# Minibinder variants against a pyridoxamine 5'-phosphate oxidase family protein

The target is a pyridoxamine 5'-phosphate oxidase family protein from Actinomycetota.

Target sequence: MGGEHDLGEKARQIIDANRYLTLATADDDGRPWACPVWFAHDAYAHFLWVSRPDARHSRNIAARPEIGFVVFDSAVVPGTAQALYVDAVAEEVGADEVESAIATYSVRSQAQDIGPWRTADVIGPAPHRVYRARARSCSLLSGGDRRIAVDLARK

Starting binder: MDKEKEERYLEIGDAALEAALSEAKDLYDLAEKFGLDKEEAEFGYFVIMATRGNKKYRERIKKALEKKDYRALERAIDDYREFYALIFGN

Here is the predicted structure of the unmutated complex.
Amino acid sequence: MGGEHDLGEKARQIIDANRYLTLATADDDGRPWACPVWFAHDAYAHFLWVSRPDARHSRNIAARPEIGFVVFDSAVVPGTAQALYVDAVAEEVGADEVESAIATYSVRSQAQDIGPWRTADVIGPAPHRVYRARARSCSLLSGGDRRIAVDLARK
Amino acid sequence: MDKEKEERYLEIGDAALEAALSEAKDLYDLAEKFGLDKEEAEFGYFVIMATRGNKKYRERIKKALEKKDYRALERAIDDYREFYALIFGN
Repeated sequence: MGGEHDLGEKARQIIDANRYLTLATADDDGRPWACPVWFAHDAYAHFLWVSRPDARHSRNIAARPEIGFVVFDSAVVPGTAQALYVDAVAEEVGADEVESAIATYSVRSQAQDIGPWRTADVIGPAPHRVYRARARSCSLLSGGDRRIAVDLARK
Repeated sequence: MDKEKEERYLEIGDAALEAALSEAKDLYDLAEKFGLDKEEAEFGYFVIMATRGNKKYRERIKKALEKKDYRALERAIDDYREFYALIFGN
């Protein structure tokens, strides 16, 4: 009962406390790129952001959808930092899901005073699109310096 | 310098401001109305985004458009894009 539930809640708290995640992507040649994005999420299972399709991280995702990302607060004093490490598969959200995805994104963007979003803002002549990462596994450092798998889902 | 370009961008800006404040119009409507090229669509888009996303940029945009001051409008958009670029990862 104890550690596993505690670690899942800690992981969710890290997500809730931070506004940005940092993507780790790579091109077909394996050249890495790190890029922060502001994000929203759907029940901690899907992570959503808005970017240009011609941005480097977007082009990398189109070529190699397997990514990693981290969530952490870099401003805390050393010795108190916590980080979430995520393996994921990312994609541009397809036409049949974009309305639902941007609606979810818009809830958090309004809560953080960066404005509402509508479907028209991420399709057609708009320069931005919606992206989604589906988490395959998540981990924290705990038990000393051990990487421990966590389950982001609530009971 | 190019008054015709500036006047066109001010017209796009006025329509984009209206679209930002209205649920009935969007960037697609602007693109049809003006026959927007890629750069013009991007400009109209960021007028919409800045207006919805931040009250201070909304007021700067409104004032620039009321005065037909293209340079003030351009500066407000450039500032918004610079300081909000991290949201989109660019």

All structures and binding effects described here are computed rather than measured.

## 1. Tyr45Arg + Leu86Met

Binder Tyr45, in helix 3, lies against target Asp121, Ala126, Pro127 and His128, hydrogen bonding to His128 and the Asp121 backbone. Leu86, in helix 5, contacts target Tyr20 and Pro36. Predicted binding is much weaker than for the starting design, which remains the current lead. Methionine keeps leucine's contacts, while arginine pairs with target Asp121 but loses Ala126 and His128, suggesting that a charge cannot replace the ring.

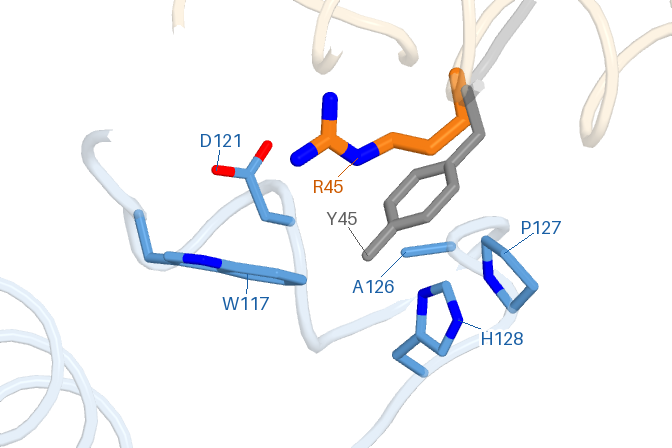
Tyr45Arg beside target Asp121, Pro127 and His128, with the old side chain gray, the new orange and target residues blue. These views use one predicted model apiece and draw its polar contacts as dashes; the description keeps to bonds found in a majority of the models.

## 2. Arg52Glu + Tyr84Thr

In helix 3, binder Arg52 forms a salt bridge with target Asp121 and lies against Pro116 and the like-charged Arg118. Binder Tyr84 grazes target Ile114. The changes are expected to hurt and are dropped. Glutamate pairs with target Arg118 but brings negative charge near Asp121, a possibly unfavorable exchange; threonine makes no steady contact.

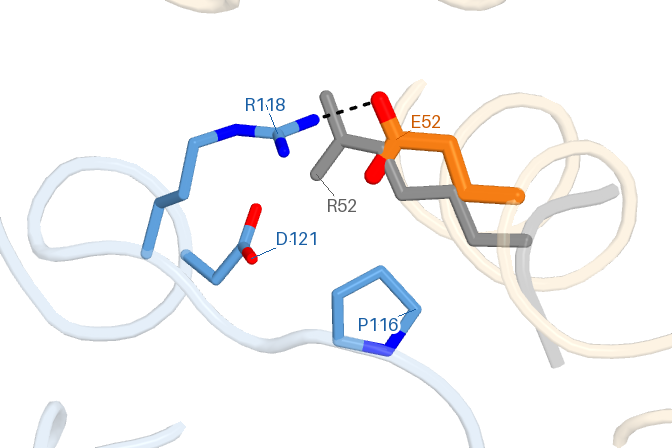
Arg52Glu with target Pro116, Arg118 and Asp121.

## 3. Glu42Leu + Arg81Ser

Two binder charges sit near target Arg52: Glu42 forms a salt bridge with it, and Arg81 carries the same charge. Predicted binding falls sharply, so neither change is kept. Leucine contacts target Pro127 instead, and serine has no steady partner. Losing the salt bridge probably outweighs any relief from repulsion.

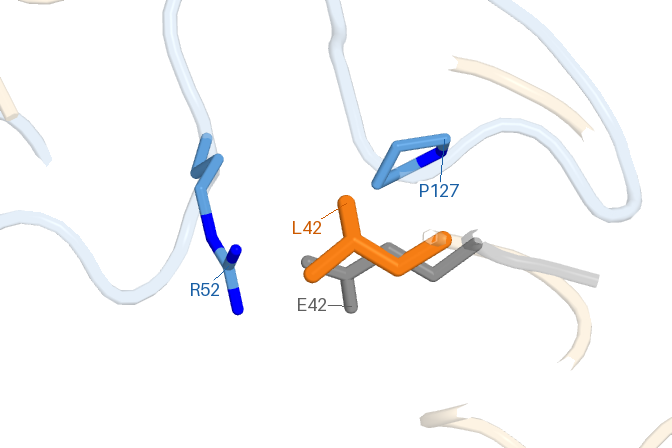
Glu42Leu with target Arg52 and Pro127.

## 4. Met49Arg + Asn90Gln

Binder Met49, in helix 3, rests on target Trp117 and Asp121, and the terminal Asn90 touches target Arg52. Predicted binding is stronger, and this variant becomes the current lead. Arginine retains the target Trp117 contact while adding a salt bridge to Asp121 and a hydrogen bond to the Pro116 backbone. Gln90 makes a main-chain hydrogen bond with target Arg56. Either set of polar contacts could contribute.

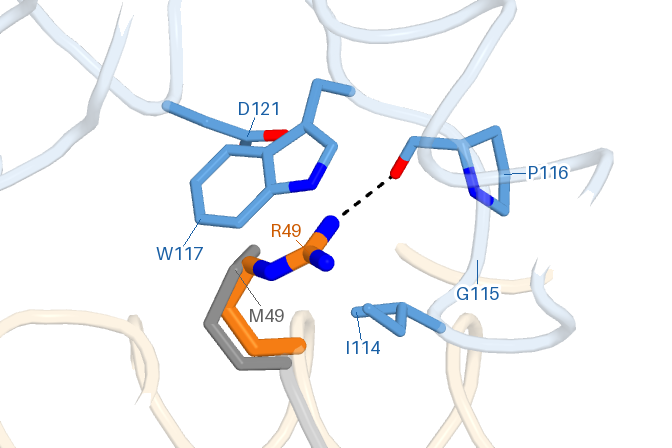
Met49Arg with target Pro116, Trp117 and Asp121.

## 5. Lys25Tyr + Glu42Leu

The backbone of binder loop residue Lys25 hydrogen bonds to target Arg118, while Glu42 pairs with target Arg52. This combination is expected to hurt greatly and is discarded. Leucine again trades the salt bridge for target Pro127, and binder positions 22 and 25 lose their bonds to target Arg118. The shared change with variant 3 points toward Glu42, without isolating it.

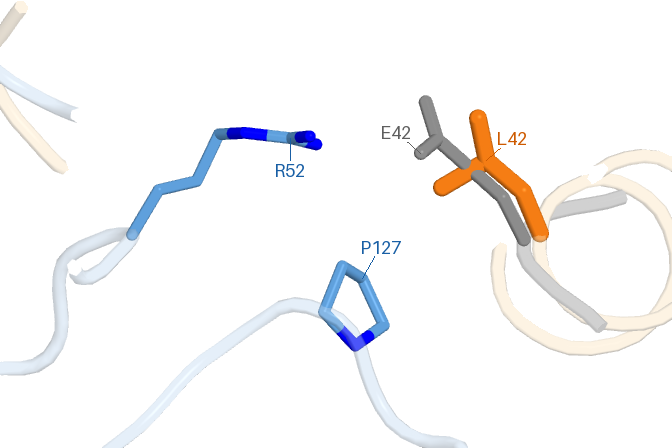
Glu42Leu near target Arg52 and Pro127.

## 6. Glu23Pro + Arg49Met

Binder loop residue Glu23 only brushes target Arg118, whereas Arg49 engages target Pro116, Trp117 and Asp121. Predicted binding is weaker, and the current lead stands. Proline's contact is equally marginal. Methionine restores the original packing but gives up the salt bridge and hydrogen bond, the likelier cause.

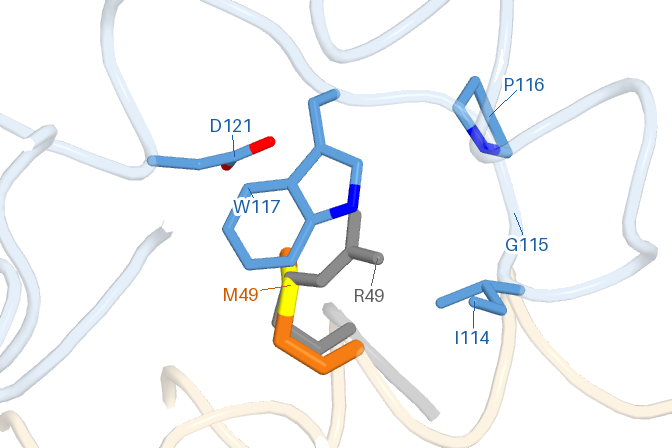
Arg49Met with target Pro116, Trp117 and Asp121.

## 7. Tyr45Glu + Leu86Tyr

Binder Tyr45 spans target Asp121 and Ala126 to His128; Leu86 sits on target Tyr20 and Pro36. A large loss of binding is predicted, and both changes are dropped. Glutamate still hydrogen bonds to target His128 but approaches the acidic Asp121, whose salt bridges to binder Arg49 and Arg52 disappear. Tyr86 only skims its neighbors. Repulsion and poorer packing may both count.

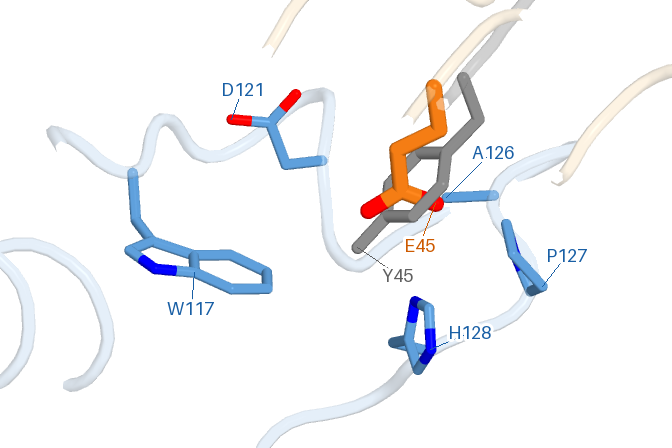
Tyr45Glu with target Asp121, Pro127 and His128.

## 8. Phe46Lys + Arg49Ala

On binder helix 3, Phe46 contacts target His128, and Arg49 reaches target Pro116, Trp117 and Asp121. Predicted binding is far weaker, leaving the current lead in place. The complex cannot be modelled reliably, so no new contacts can be assigned. Removing a ring and a salt bridge together may undermine this helix's fit.

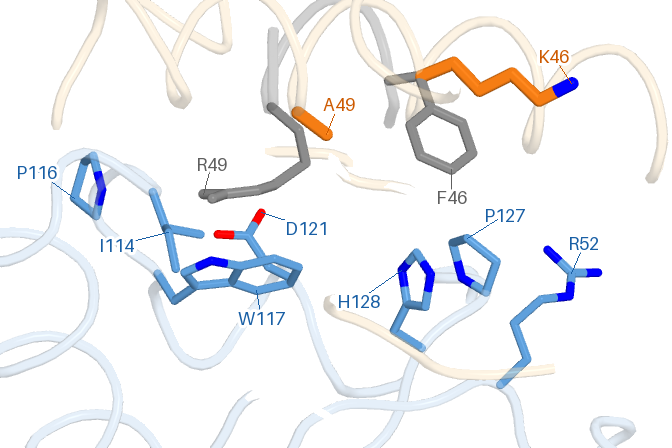
Arg49Ala + Phe46Lys with target Trp117, Asp121 and His128.

## 9. Glu42Ala + Gly89Phe

Binder Glu42 pairs with target Arg52, and Gly89, in the tail, lightly touches target Cys35, Pro36, Val37 and His57. These changes are expected to hurt substantially and are not retained. Alanine makes no steady contact. Phe89 settles on target Tyr20 and Pro36, while binder Ile87 and Phe88 shift partners. The missing salt bridge, the added bulk or both could be responsible.

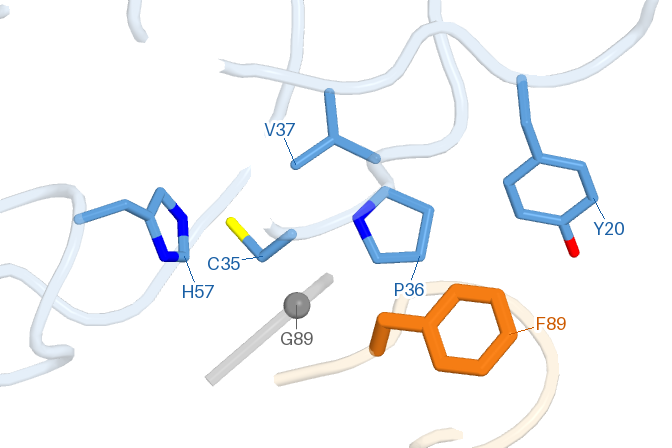
Gly89Phe with target Tyr20, Pro36 and His57.

## 10. Asp26Ile + Gln90Leu

Binder loop residue Asp26 contacts target Ala120, and Gln90 bonds through its backbone to target Arg56. Predicted binding is much weaker, so the current lead is kept. Both interactions vanish, as do the bonds from binder Ser22 and Lys25 to target Arg118. Neither hydrophobic replacement packs closely, suggesting that these sites suit polar residues.

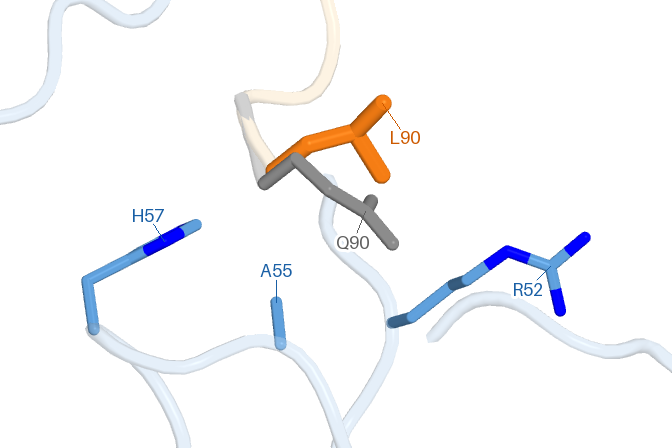
Gln90Leu with target Arg52, Ala55 and His57.

## 11. Arg49Lys + Leu86Val

Binder Arg49 interacts with target Pro116, Trp117 and Asp121, and Leu86 with target Tyr20 and Pro36. The pair is expected to hurt considerably and is set aside. Lysine preserves arginine's interactions, but valine exchanges its packing for a backbone hydrogen bond to target Tyr20. Valine may be too short, although contacts from binder Lys25, Arg52 and Phe88 are also lost.

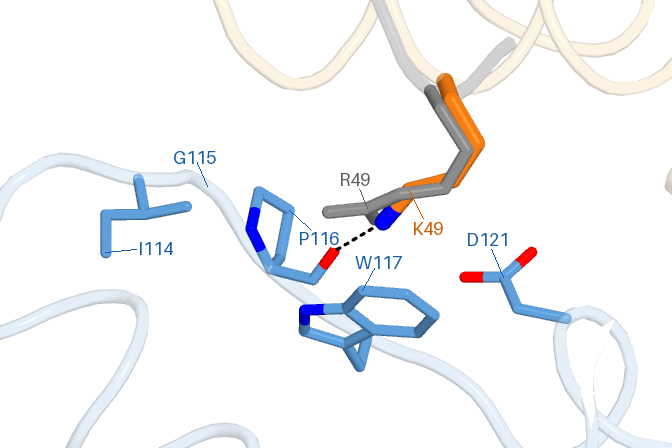
Arg49Lys with target Pro116, Trp117 and Asp121.

## 12. Glu23Pro + Tyr28Leu

Binder Glu23 grazes target Arg118, and Tyr28, in helix 2, covers target Ala120, Ile123 and Pro125. The changes are expected to help, and both enter the current lead. Leucine keeps target Ala120 and Pro125, proline remains peripheral, and binder Tyr45 loses its bond to the target Asp121 backbone. These contacts do not explain the gain; proline might stiffen the loop, or leucine fit the nonpolar patch better.

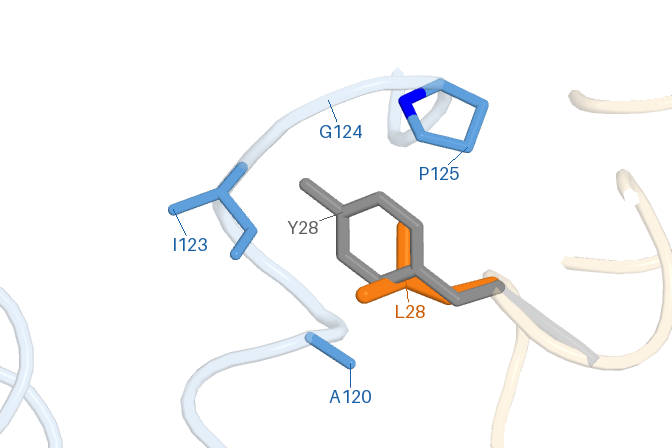
Tyr28Leu with target Ala120, Ile123 and Pro125.

## 13. Phe46Tyr + Arg60Glu

Binder Phe46 lies against target His128, while Arg60, in helix 4, has no steady target contact. Predicted binding is essentially unchanged, and neither change is adopted. Tyrosine keeps the ring contact and adds a hydrogen bond to target Arg52; Glu60 stays uninvolved. Either ring appears acceptable at position 46.

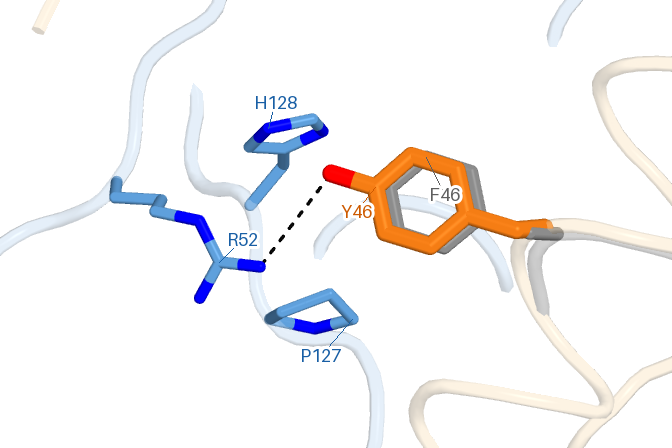
Phe46Tyr with target Arg52, Pro127 and His128.

## 14. Ser22Val + Ile87Leu

The backbone of binder Ser22 bonds to target Arg118. Binder Ile87 contacts target Trp38 and Ile114 and shares a main-chain hydrogen bond with Trp38. Little effect on binding is expected, and the current lead stays. Leucine preserves those interactions and adds target Tyr20, as befits a similar hydrophobic side chain. Valine loses the bond to target Arg118, which may be dispensable.

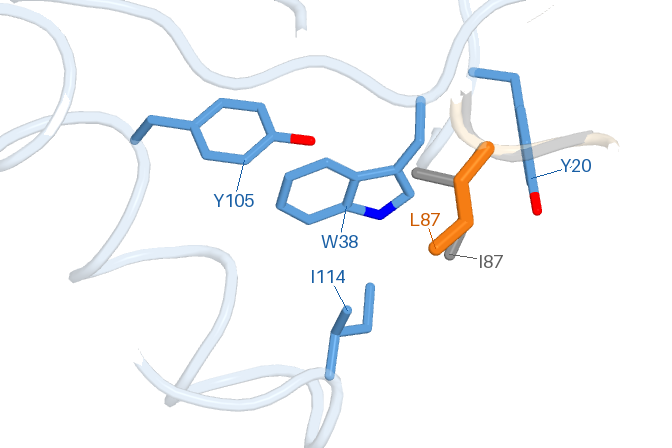
Ile87Leu with target Tyr20, Trp38 and Ile114.

## 15. Ala41Val + Phe88Asn

Binder Ala41 just reaches target Pro125. Phe88, in helix 5, nestles among target Val50, Trp117 and His128, its backbone bonding to Ser51. Predicted binding weakens, and the variant is dropped. Valine packs against target Pro125, but asparagine exchanges all of phenylalanine's contacts for a main-chain bond to target Trp38. A small polar residue probably cannot fill this largely aromatic site.

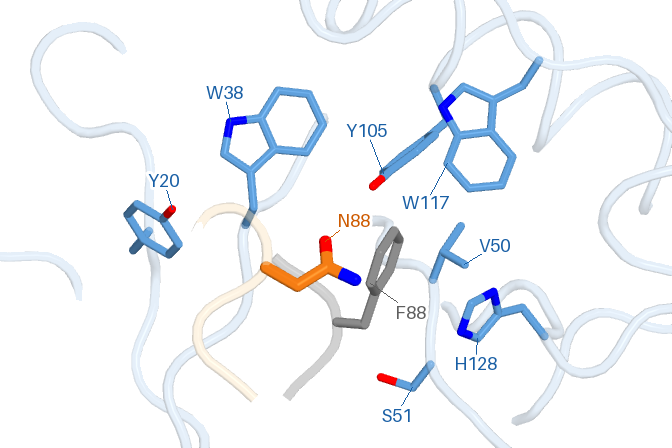
Phe88Asn with target Trp38, Val50, Trp117 and His128.

## 16. Leu28Tyr + Tyr84Ala

Binder Leu28 rests on target Ala120 and Pro125, and Tyr84 brushes target Asp113. The changes are expected to hurt and are not carried forward. Tyr28 regains target Ile123, while Ala84 has no steady contact. The result fits a preference for leucine at 28, but variant 2 also shortens Tyr84, so either position could matter.

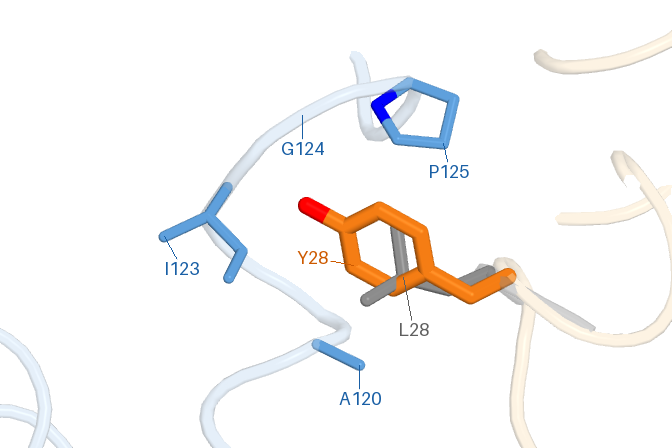
Leu28Tyr with target Ala120, Ile123 and Pro125.

## 17. Val47Ile + Phe88Tyr

Binder Val47 makes no steady target contact, whereas Phe88 touches target Val50, Ser51, Trp117 and His128. Predicted binding is about the same, and the current lead is retained. Ile47 remains uninvolved. Tyrosine keeps target Trp117 and His128 and moves its backbone bond to His128, while binder Phe46, Ile87 and Gln90 each lose an interaction. Retaining a ring at 88 seems more important than those details.

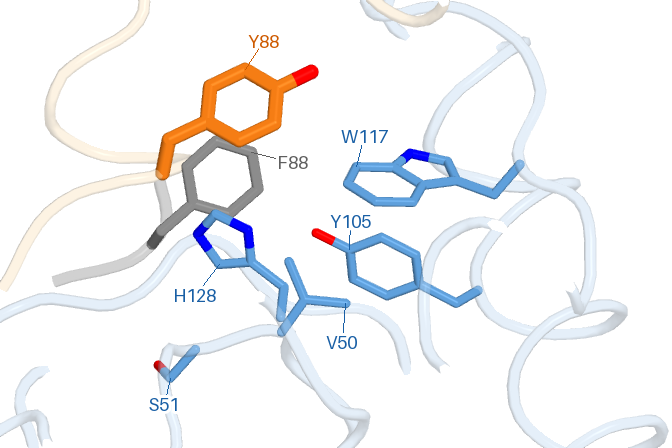
Phe88Tyr with target Val50, Trp117 and His128.

## 18. Ala41Arg + Arg52Gln

Binder Ala41 grazes target Pro125, and binder Arg52 sits among target Pro116, Arg118 and Asp121. No clear difference in binding is predicted, so neither change is kept. Arg41 packs against target Pro125, and glutamine retains only target Pro116. Losing both an attraction and a repulsion may roughly cancel.

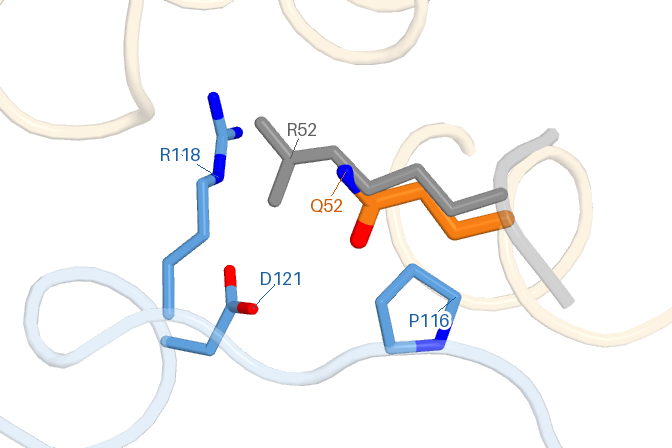
Arg52Gln with target Pro116, Arg118 and Asp121.

## Final design and target preferences

The best design is variant 12, carrying Glu23Pro + Tyr28Leu + Met49Arg + Asn90Gln. Its interface is confidently modelled, and predicted binding is much stronger than at the start.

Final binder: MDKEKEERYLEIGDAALEAALSPAKDLLDLAEKFGLDKEEAEFGYFVIRATRGNKKYRERIKKALEKKDYRALERAIDDYREFYALIFGQ

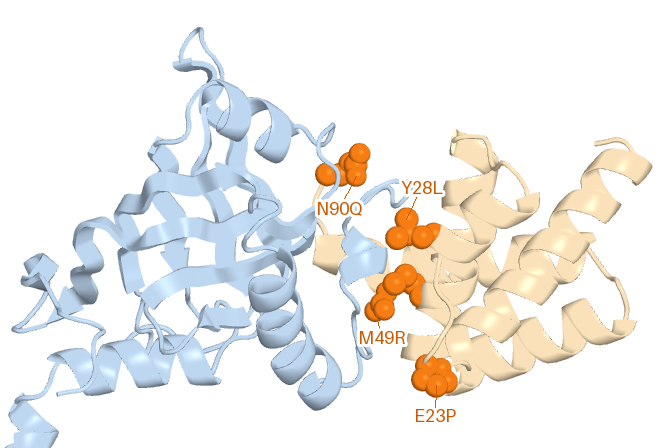
The final complex, with the target pale blue, the binder pale orange and changed side chains as orange spheres.

Because every variant pairs two changes, preferences at single positions are inferences. On binder helix 3, the predictions favor glutamate at 42 opposite target Arg52, tyrosine at 45 and an aromatic ring at 46 against target His128, and arginine at 49 between target Trp117 and Asp121.

On helix 5, they favor leucine at 86 against target Tyr20 and Pro36, isoleucine or leucine at 87 beside target Trp38, and phenylalanine or tyrosine at 88 against target Trp117 and His128. The best design also has proline at 23, leucine at 28 on target Ala120 and Pro125, and glutamine at 90.

The predictions disfavor acidic residues near target Asp121, removal of the Glu42 salt bridge, and loss of the rings at binder positions 45, 46 and 88. Bulk at 89, shortening Tyr84 and hydrophobic replacements at 26 and 90 also warrant caution.